Recognition of the DMP19 C-terminal domain-containing protein by a minibinder

The target is a Sphingobium protein containing the C-terminal domain of the DNA mimic DMP19. The sequence used may represent a single domain: MQQDYWQMIEPFWEAIKVNENGEAYLASVADIPTALVQLHATHLAQSEICNGGFAQFFQNYGGVLAPEAAAGFAAMGMASTAKILAEASQMLGTPYPRDWRTRHTQLDAIPVEKFDRPDSQFYDLIETEADGFQRAANRFAQKWRQQGPA

Its site is a largely helical surface of polar, acidic and aromatic residues, approached by an 80-residue minibinder that starts as: MSAHAQEVWRRILEFPDNATAAEMRELFDEFIEEHGGASLAEIRRLLADLRELNPNYYGTPRQTRLAYVAAAIMRYLPRQ

Modelled complex:
């Protein structure tokens, strides 16, 4: 059995800076291949959204990587998941607030029930779109490994 | 932590790191079937107890399995 995608992103866990400073995140991923950045971002986003919804994800430091997660879901063939995430992210403003304090302020202005439907849709899609996130992420990781970095 | 939360947690720990959202939903579905009398209040307490196991969220495989069960519970509970 081929390695799952987690083995590809686990080595980067400490190097990718997920904290209150959006510029620290961007700097920390600048030299990491895009596919790995996207794989890490989708994993963290789906894990946290499944735990406590979009509100939890946006409220916590992990919300810094919402744009990379949306791009990653699209790249792995989860276009509907990507769309739900992108639309939920747009509720926080354009451009998307990467800085935690700004994002928290924008989130406070949104009634929490506005996330009920996007949450429900996201839970369904993580299980079903592209045969589920685990399989989509594993296929994405395998494809990247076979092509080699280019 | 409630008896329900302890039981569900034990089951989560037996799954591999790469368990899918569907497998974790099936875990919860089986739990509900076996405990057919569990009230919505008991299920809400289960959710709260499971979430207290993850006070700092890092997205580890174990935390992700727990997150998938939490999502299944949220889909089971009535909308507001």
């Amino acid at each position: 059995m081929q390695q799952d995608y987690w083995q590809m992103i686990e080595p980067f866990w400490e190097a990718i800076k997920v904290n209150e400073n959006g510029e620290a995140y961007l700097a920390s991923v600048a030299d990491i291949p895009t596919a790995l950045v996207q794989l890490h971002a989708t994993h963290l986003a789906q894990s946290e959204i499944c735990n406590g919804g979009f509100a939890q994800f946006f409220q916590n430091y992990g919300g810094v990587l919402a744009p990379e997660a949306a791009a990653g879901f699209a790249a792995m063939g989860m276009a509907s998941t990507a769309k739900i995430l992108a639309e939920a992210s747009q509720m926080l403003g354009t451009p998307y607030p990467r800085d935690w304090r700004t994002r928290h302020t924008q989130l406070d202005a949104i009634p929490v029930e506005k996330f009920d439907r996007p949450d429900s849709q996201f839970y369904d899609l993580i299980e079903t779109e592209a045969d589920g996130f685990q399989r989509a992420a594993n296929r994405f990781a395998q494809k990247w490994r076979q092509q080699g970095p280019a | 932590m409630s008896a329900h939360a302890q039981e569900v947690w034990r089951r989560i720990l037996e799954f591999p790191d790469n368990a899918t959202a569907a497998e974790m939903r099936e875990l919860f579905d089986e739990f509900i079937e076996e405990h057919g009398g569990a009230s919505l209040a008991e299920i809400r307490r289960l959710l709260a107890d499971l979430r207290e196991l993850n006070p700092n969220y890092y997205g580890t495989p174990r935390q992700t399995r727990l997150a998938y069960v939490a999502a299944a519970i949220m889909r089971y509970l009535p909308r507001q």

Initially, binder helix 4 lies across target Q46, S47, C50, N51 and Y123, while binder helix 2 meets target E127. All structures and effects on binding are computed rather than measured. Each mutant is made from and compared with the best design so far, the current lead, and its mutations are carried forward only if it takes over that role.

1. R25Y, A67V and R79M give a large predicted loss. No reliable pose emerges. In the current lead, binder R25 forms a salt bridge with target E127, and binder A67 rests against target C50 and N51, so lost charge and added bulk are both plausible causes.

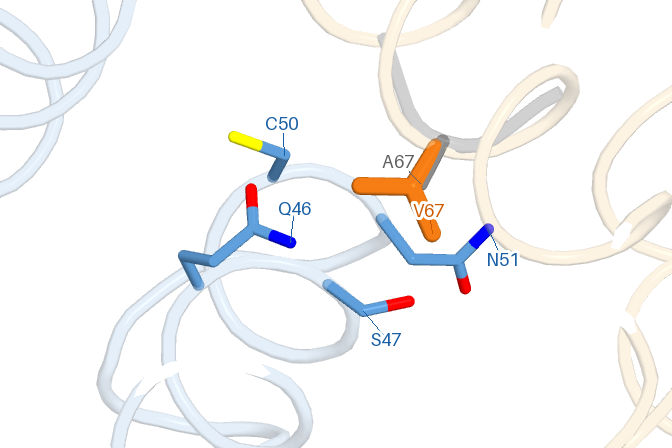
A67V overlaid on the earlier design's pose near target C50 and N51, with the old side chain gray, the new one orange and target residues blue. Here and below, any dashes link polar atoms that lie close in one sampled model; the text follows the consensus of the predictions, so the two can differ.

2. F15H, A22R and Y68W are expected to reduce affinity sharply. The latter two preserve their positions' contacts, and binder position 15 has no lasting partner. Elsewhere, binder Y57 loses contact with target N51, and binder R75 with target Y123. The responsible mutation is unclear.

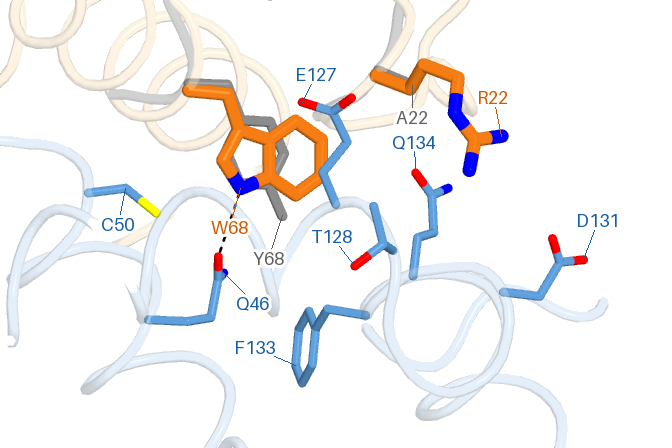
Y68W and A22R with target Q46, C50 and E127.

3. With N18M, R51K and T64K, predicted affinity falls steeply. The mutant cannot be placed with confidence. Of the replaced residues, only T64 is well engaged, hydrogen bonding to target S47; a long, charged lysine may not fit there.

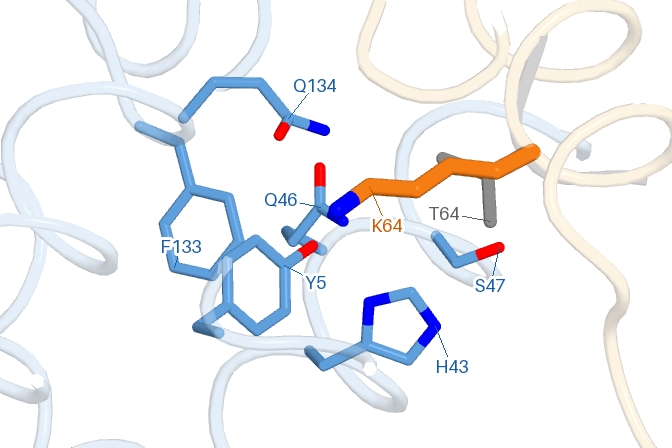
T64K overlaid on the earlier design's pose near target H43, Q46 and S47.

4. A large predicted loss follows R51L, N54S and A67E. The pose is uncertain. Binder R51 and N54 only graze the target, whereas A67 sits against target C50 and N51, where a glutamate could be costly to bury.

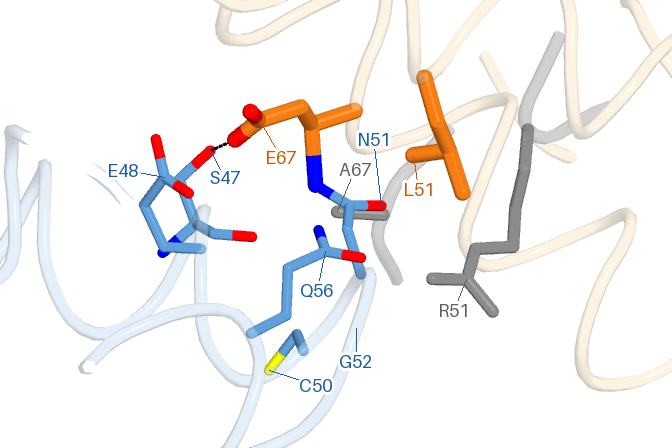
A67E and R51L with target C50, N51 and G52.

5. A19M, T64I and Q80T are expected to reduce affinity greatly. No dependable complex is modelled. Isoleucine replaces the threonine hydroxyl beside target S47 with a larger nonpolar group, perhaps crowding this polar spot. The other two positions contribute little contact in the current lead.

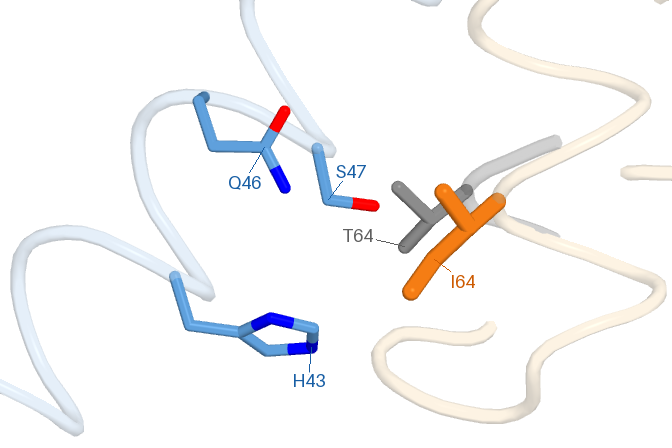
T64I with target H43, Q46 and S47.

6. A19V, A21L and Q80Y bring a large predicted loss. Binder V19 gains a backbone hydrogen bond to target Q134, and binder L21 still meets target E127. Although binder R75 leaves target Y123, the contacts hardly explain so large an effect.

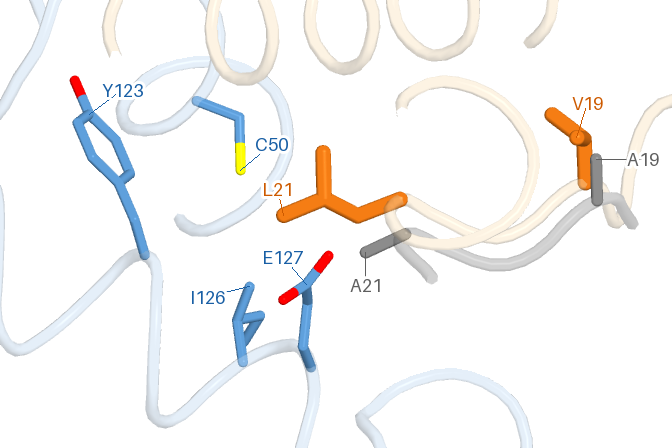
A21L and A19V with target Y123, I126 and E127.

7. N54Y, Y68W and M74K give a predicted gain, and this mutant becomes the current lead. Where asparagine only brushes target N51, binder Y54 lies against it and hydrogen bonds to target S47 and E48, taking over target S47 from binder Y57. Binder K74 retains methionine's packing against target Y123 and adds hydrogen bonds to that residue and the backbone of target C50 and N51. Binder W68 keeps tyrosine's contacts. Polar groups with longer reach probably help, although no mutation is tested alone.

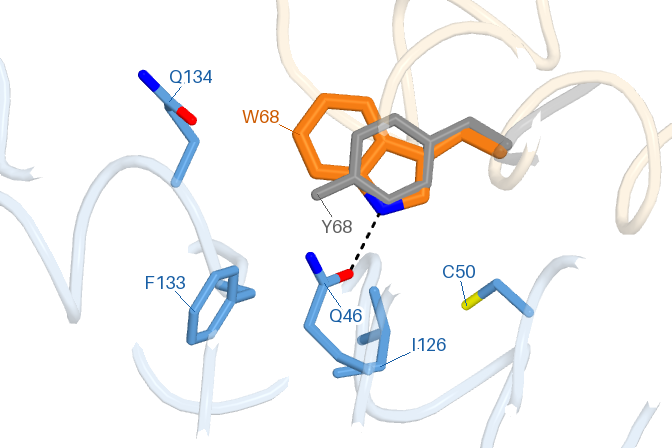
Y68W with target Q46, C50 and I126.

8. N18D, Y58F and A70V are expected to reduce affinity. Binder F58 still touches target W13, binder V70 still touches target N51, and binder D18 remains peripheral. Binder A71 loses its backbone hydrogen bond with target C50, but no clear cause stands out.

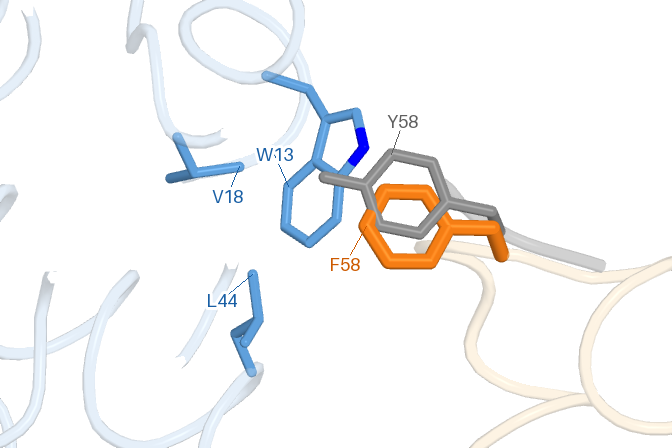
Y58F with target W13, V18 and L44.

9. For L66T, A71M and R79L, the predicted loss is large. Binder M71 reaches target I126 but gives up the backbone bond with target C50, while R79L removes a hydrogen bond to target S120. Binder A21 also leaves target I126 and E127, suggesting that methionine wedges the surfaces apart.

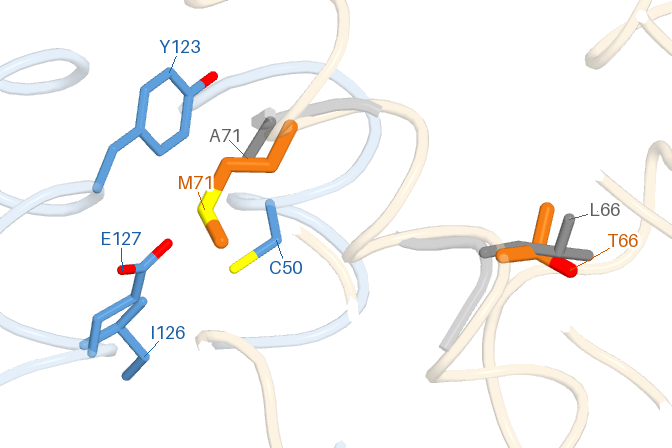
A71M and L66T with target C50, Y123 and I126.

10. P61I, A67Y and Q80L lower predicted affinity severely. The model finds no convincing arrangement. Tyrosine is probably too large for alanine's place against target S47, C50 and N51, and isoleucine replaces a rigid proline that rests on target W6.

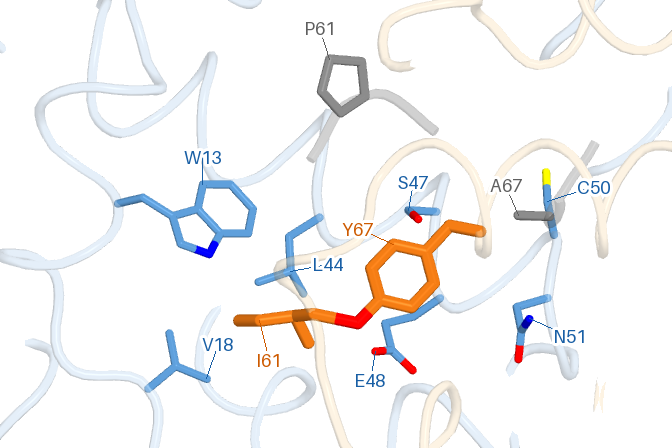
A67Y and P61I with target W13, S47, C50 and N51.

11. D17G, P61Y and A70E produce a large predicted loss. The new contacts cannot be assigned reliably. The mutations may disturb the fit of binder P61 against target W6, or of binder A70 against target N51.

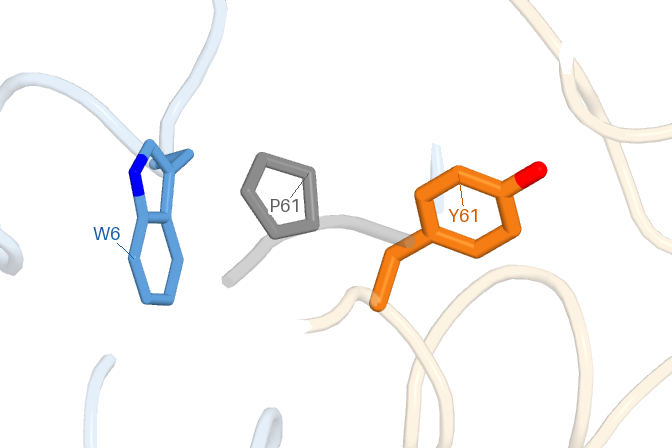
P61Y overlaid on the earlier design's pose beside target W6.

12. A19I, R51Y and K74R are expected to reduce affinity substantially. Binder Y51 lacks arginine's hydrogen bond to target Q56. Binder R74 keeps lysine's hydrogen bonds but no longer lies against target Y123. A new salt bridge from binder E23 to target R135 apparently fails to compensate.

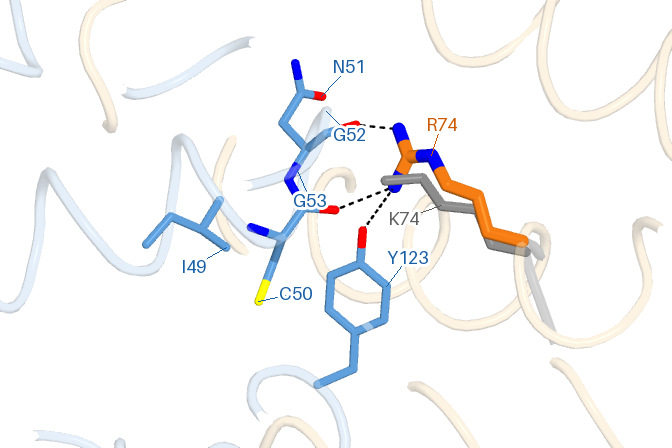
K74R with target C50, N51 and Y123.

13. Predicted affinity drops sharply with R51N, Y54F and A71G. No trustworthy pose results. Phenylalanine lacks the hydroxyl that tyrosine offers target S47 and E48, asparagine may fall short of target Q56, and glycine may loosen the binder helix over target C50.

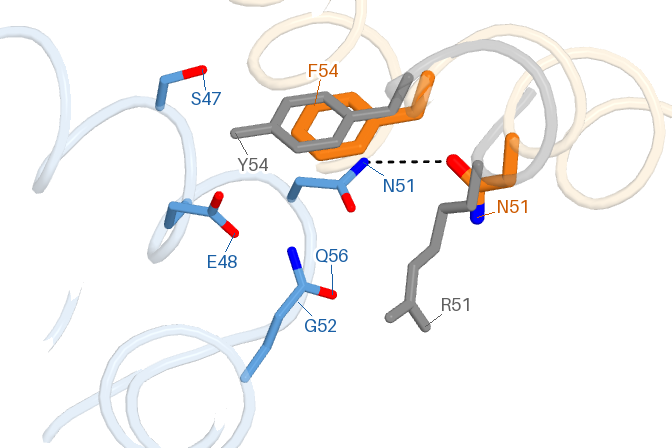
Y54F and R51N with target S47, E48 and Q56.

14. A22R, Q63G and P78K are expected to enhance affinity, and all three pass into the current lead. Binder K78 hydrogen bonds to target S120, where proline has no stable contact, and removing proline may also steady the helix. Binder R22 and G63 keep their predecessors' contacts, while binder Y58 settles against target L44 and E48. Hydrogen bonds from binder T64 to target S47 and binder A71 to target C50 disappear, so neither seems essential. With A22R and Y68W now both accepted, F15H becomes the likelier culprit in mutant 2, though the backgrounds differ.

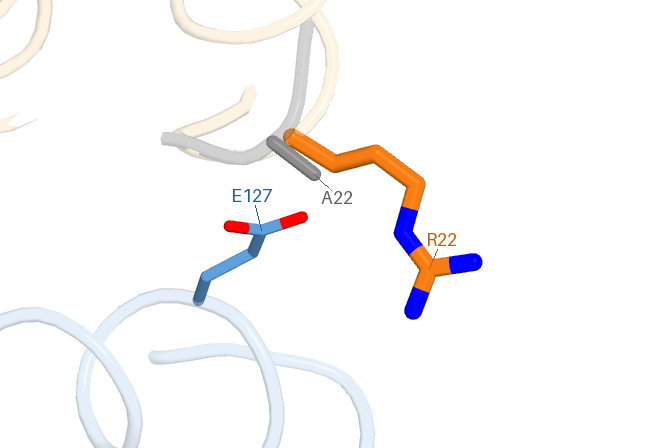
A22R with target E127.

15. D17P, T20L and Y54M result in a predicted loss. Binder L20 adds contact with target R135, but binder M54 retains only the packing against target N51. Losing tyrosine's hydrogen bonds to target S47 and E48 is a likely cost.

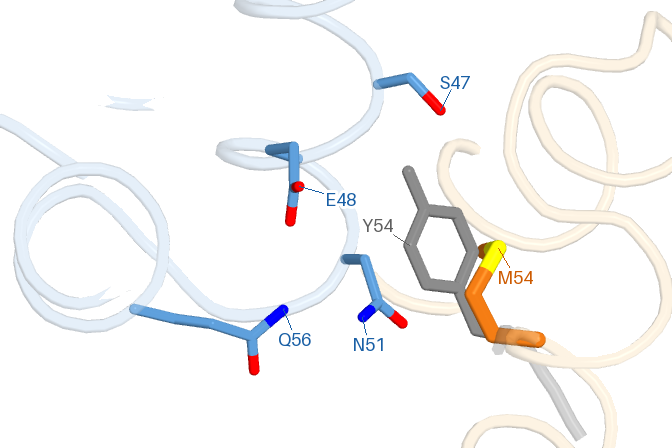
Y54M with target S47, E48 and N51.

16. D17M, A19Q and Y54N are expected to reduce affinity. The first two lie at the margin of the interface. The restored asparagine touches target N51 but misses target S47 and E48, suggesting that polarity without reach is insufficient.

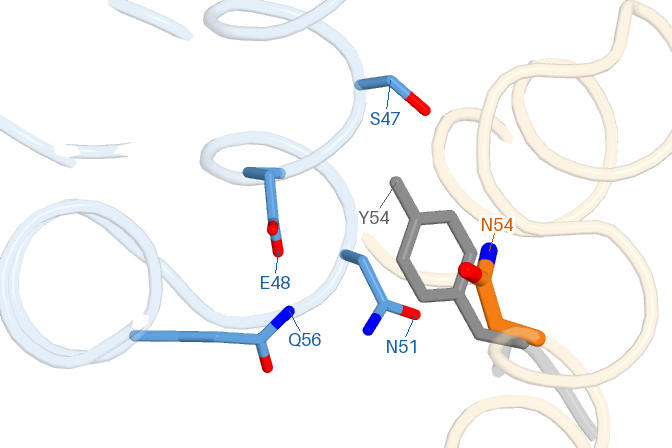
Y54N with target S47, E48 and N51.

17. A large predicted loss accompanies D17E, Y54A and A67V. Binder A54 only skims target N51, forfeiting tyrosine's hydrogen bonds and packing, and binder V67 loses alanine's contact with target S47. Both changes may weaken the same central patch.

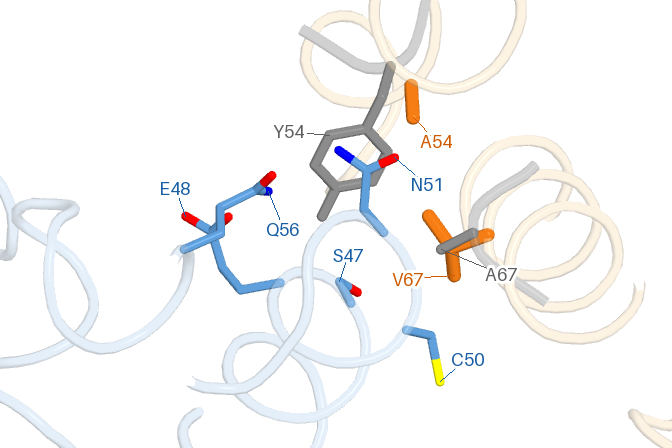
A67V and Y54A with target S47, E48, C50 and N51.

18. N18S, R25H and A67V yield a predicted loss. Binder H25 hydrogen bonds to target E127, but this mostly neutral side chain does not reproduce arginine's salt bridge. Valine keeps alanine's contacts, yet binder Y54 and Y58 disengage from target E48. Either change could contribute.

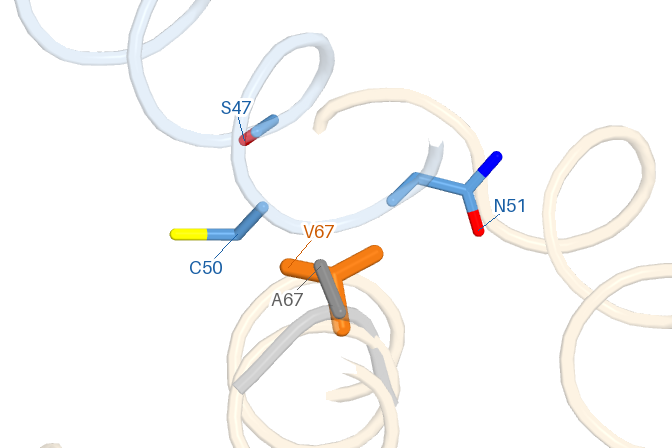
A67V with target S47, C50 and N51.

19. Y58P, A67P and K74R are expected to reduce affinity greatly. Binder P58 abandons target L44 and E48, and binder R74 lacks lysine's hydrogen bonds to target C50 and Y123. Binder P67 retains alanine's contacts but may distort helix 4.

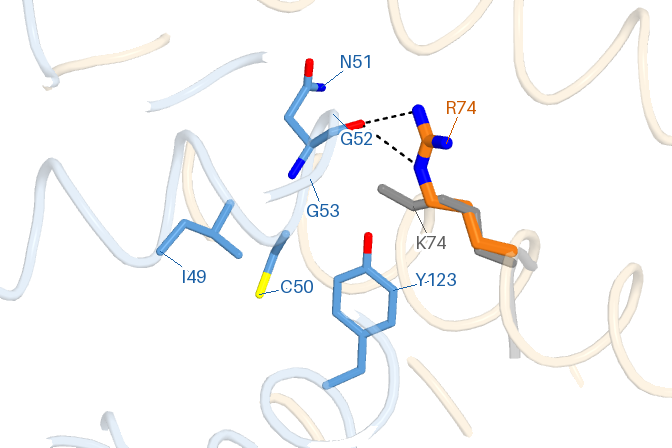
K74R with target N51, G52 and Y123.

The best design overall is mutant 14, which carries A22R, N54Y, Q63G, Y68W, M74K and P78K and shows a large predicted gain over the start: MSAHAQEVWRRILEFPDNATAREMRELFDEFIEEHGGASLAEIRRLLADLRELYPNYYGTPRGTRLAWVAAAIKRYLKRQ

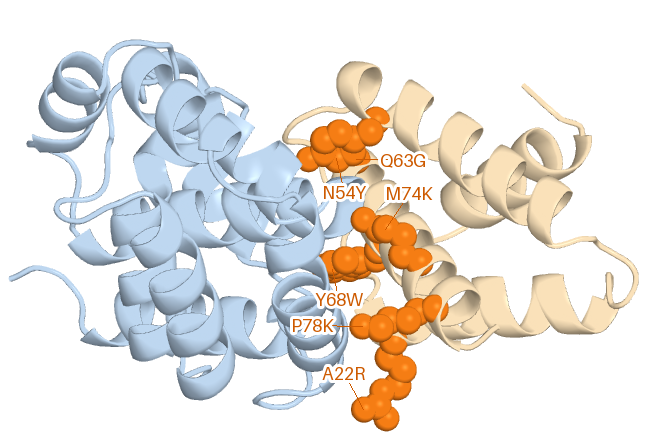
The whole final complex, with the target pale blue, the binder pale orange and side chains that differ from the start as orange spheres.

The predictions favor a binder with small residues at the center of the interface and long hydrogen-bonding side chains around them. Binder A67 and A71 fit closely over target C50, beside an aromatic residue at binder position 68 that bonds to target Q46. Tyrosine at binder position 54 combines reach with a hydroxyl for target S47 and E48, and lysine at 74 engages target Y123 and the backbone of target C50 and N51. Binder R25 and R75 supply positive charge for the acidic patch of target D124 and E127. Binder R51 and K78 donate hydrogen bonds to target Q56 and S120, respectively, while binder Y58 and P61 cover target L44 and W6.

Because the mutations come in groups, these preferences are inferences. The predictions argue against enlarging binder positions 64, 67, 70 or 71, removing the charge at 25, and replacing binder R51, Y58 or P61. Even the conservative Y54F and K74R appear only in mutants with large predicted losses, suggesting that this target needs its polar partners precisely placed.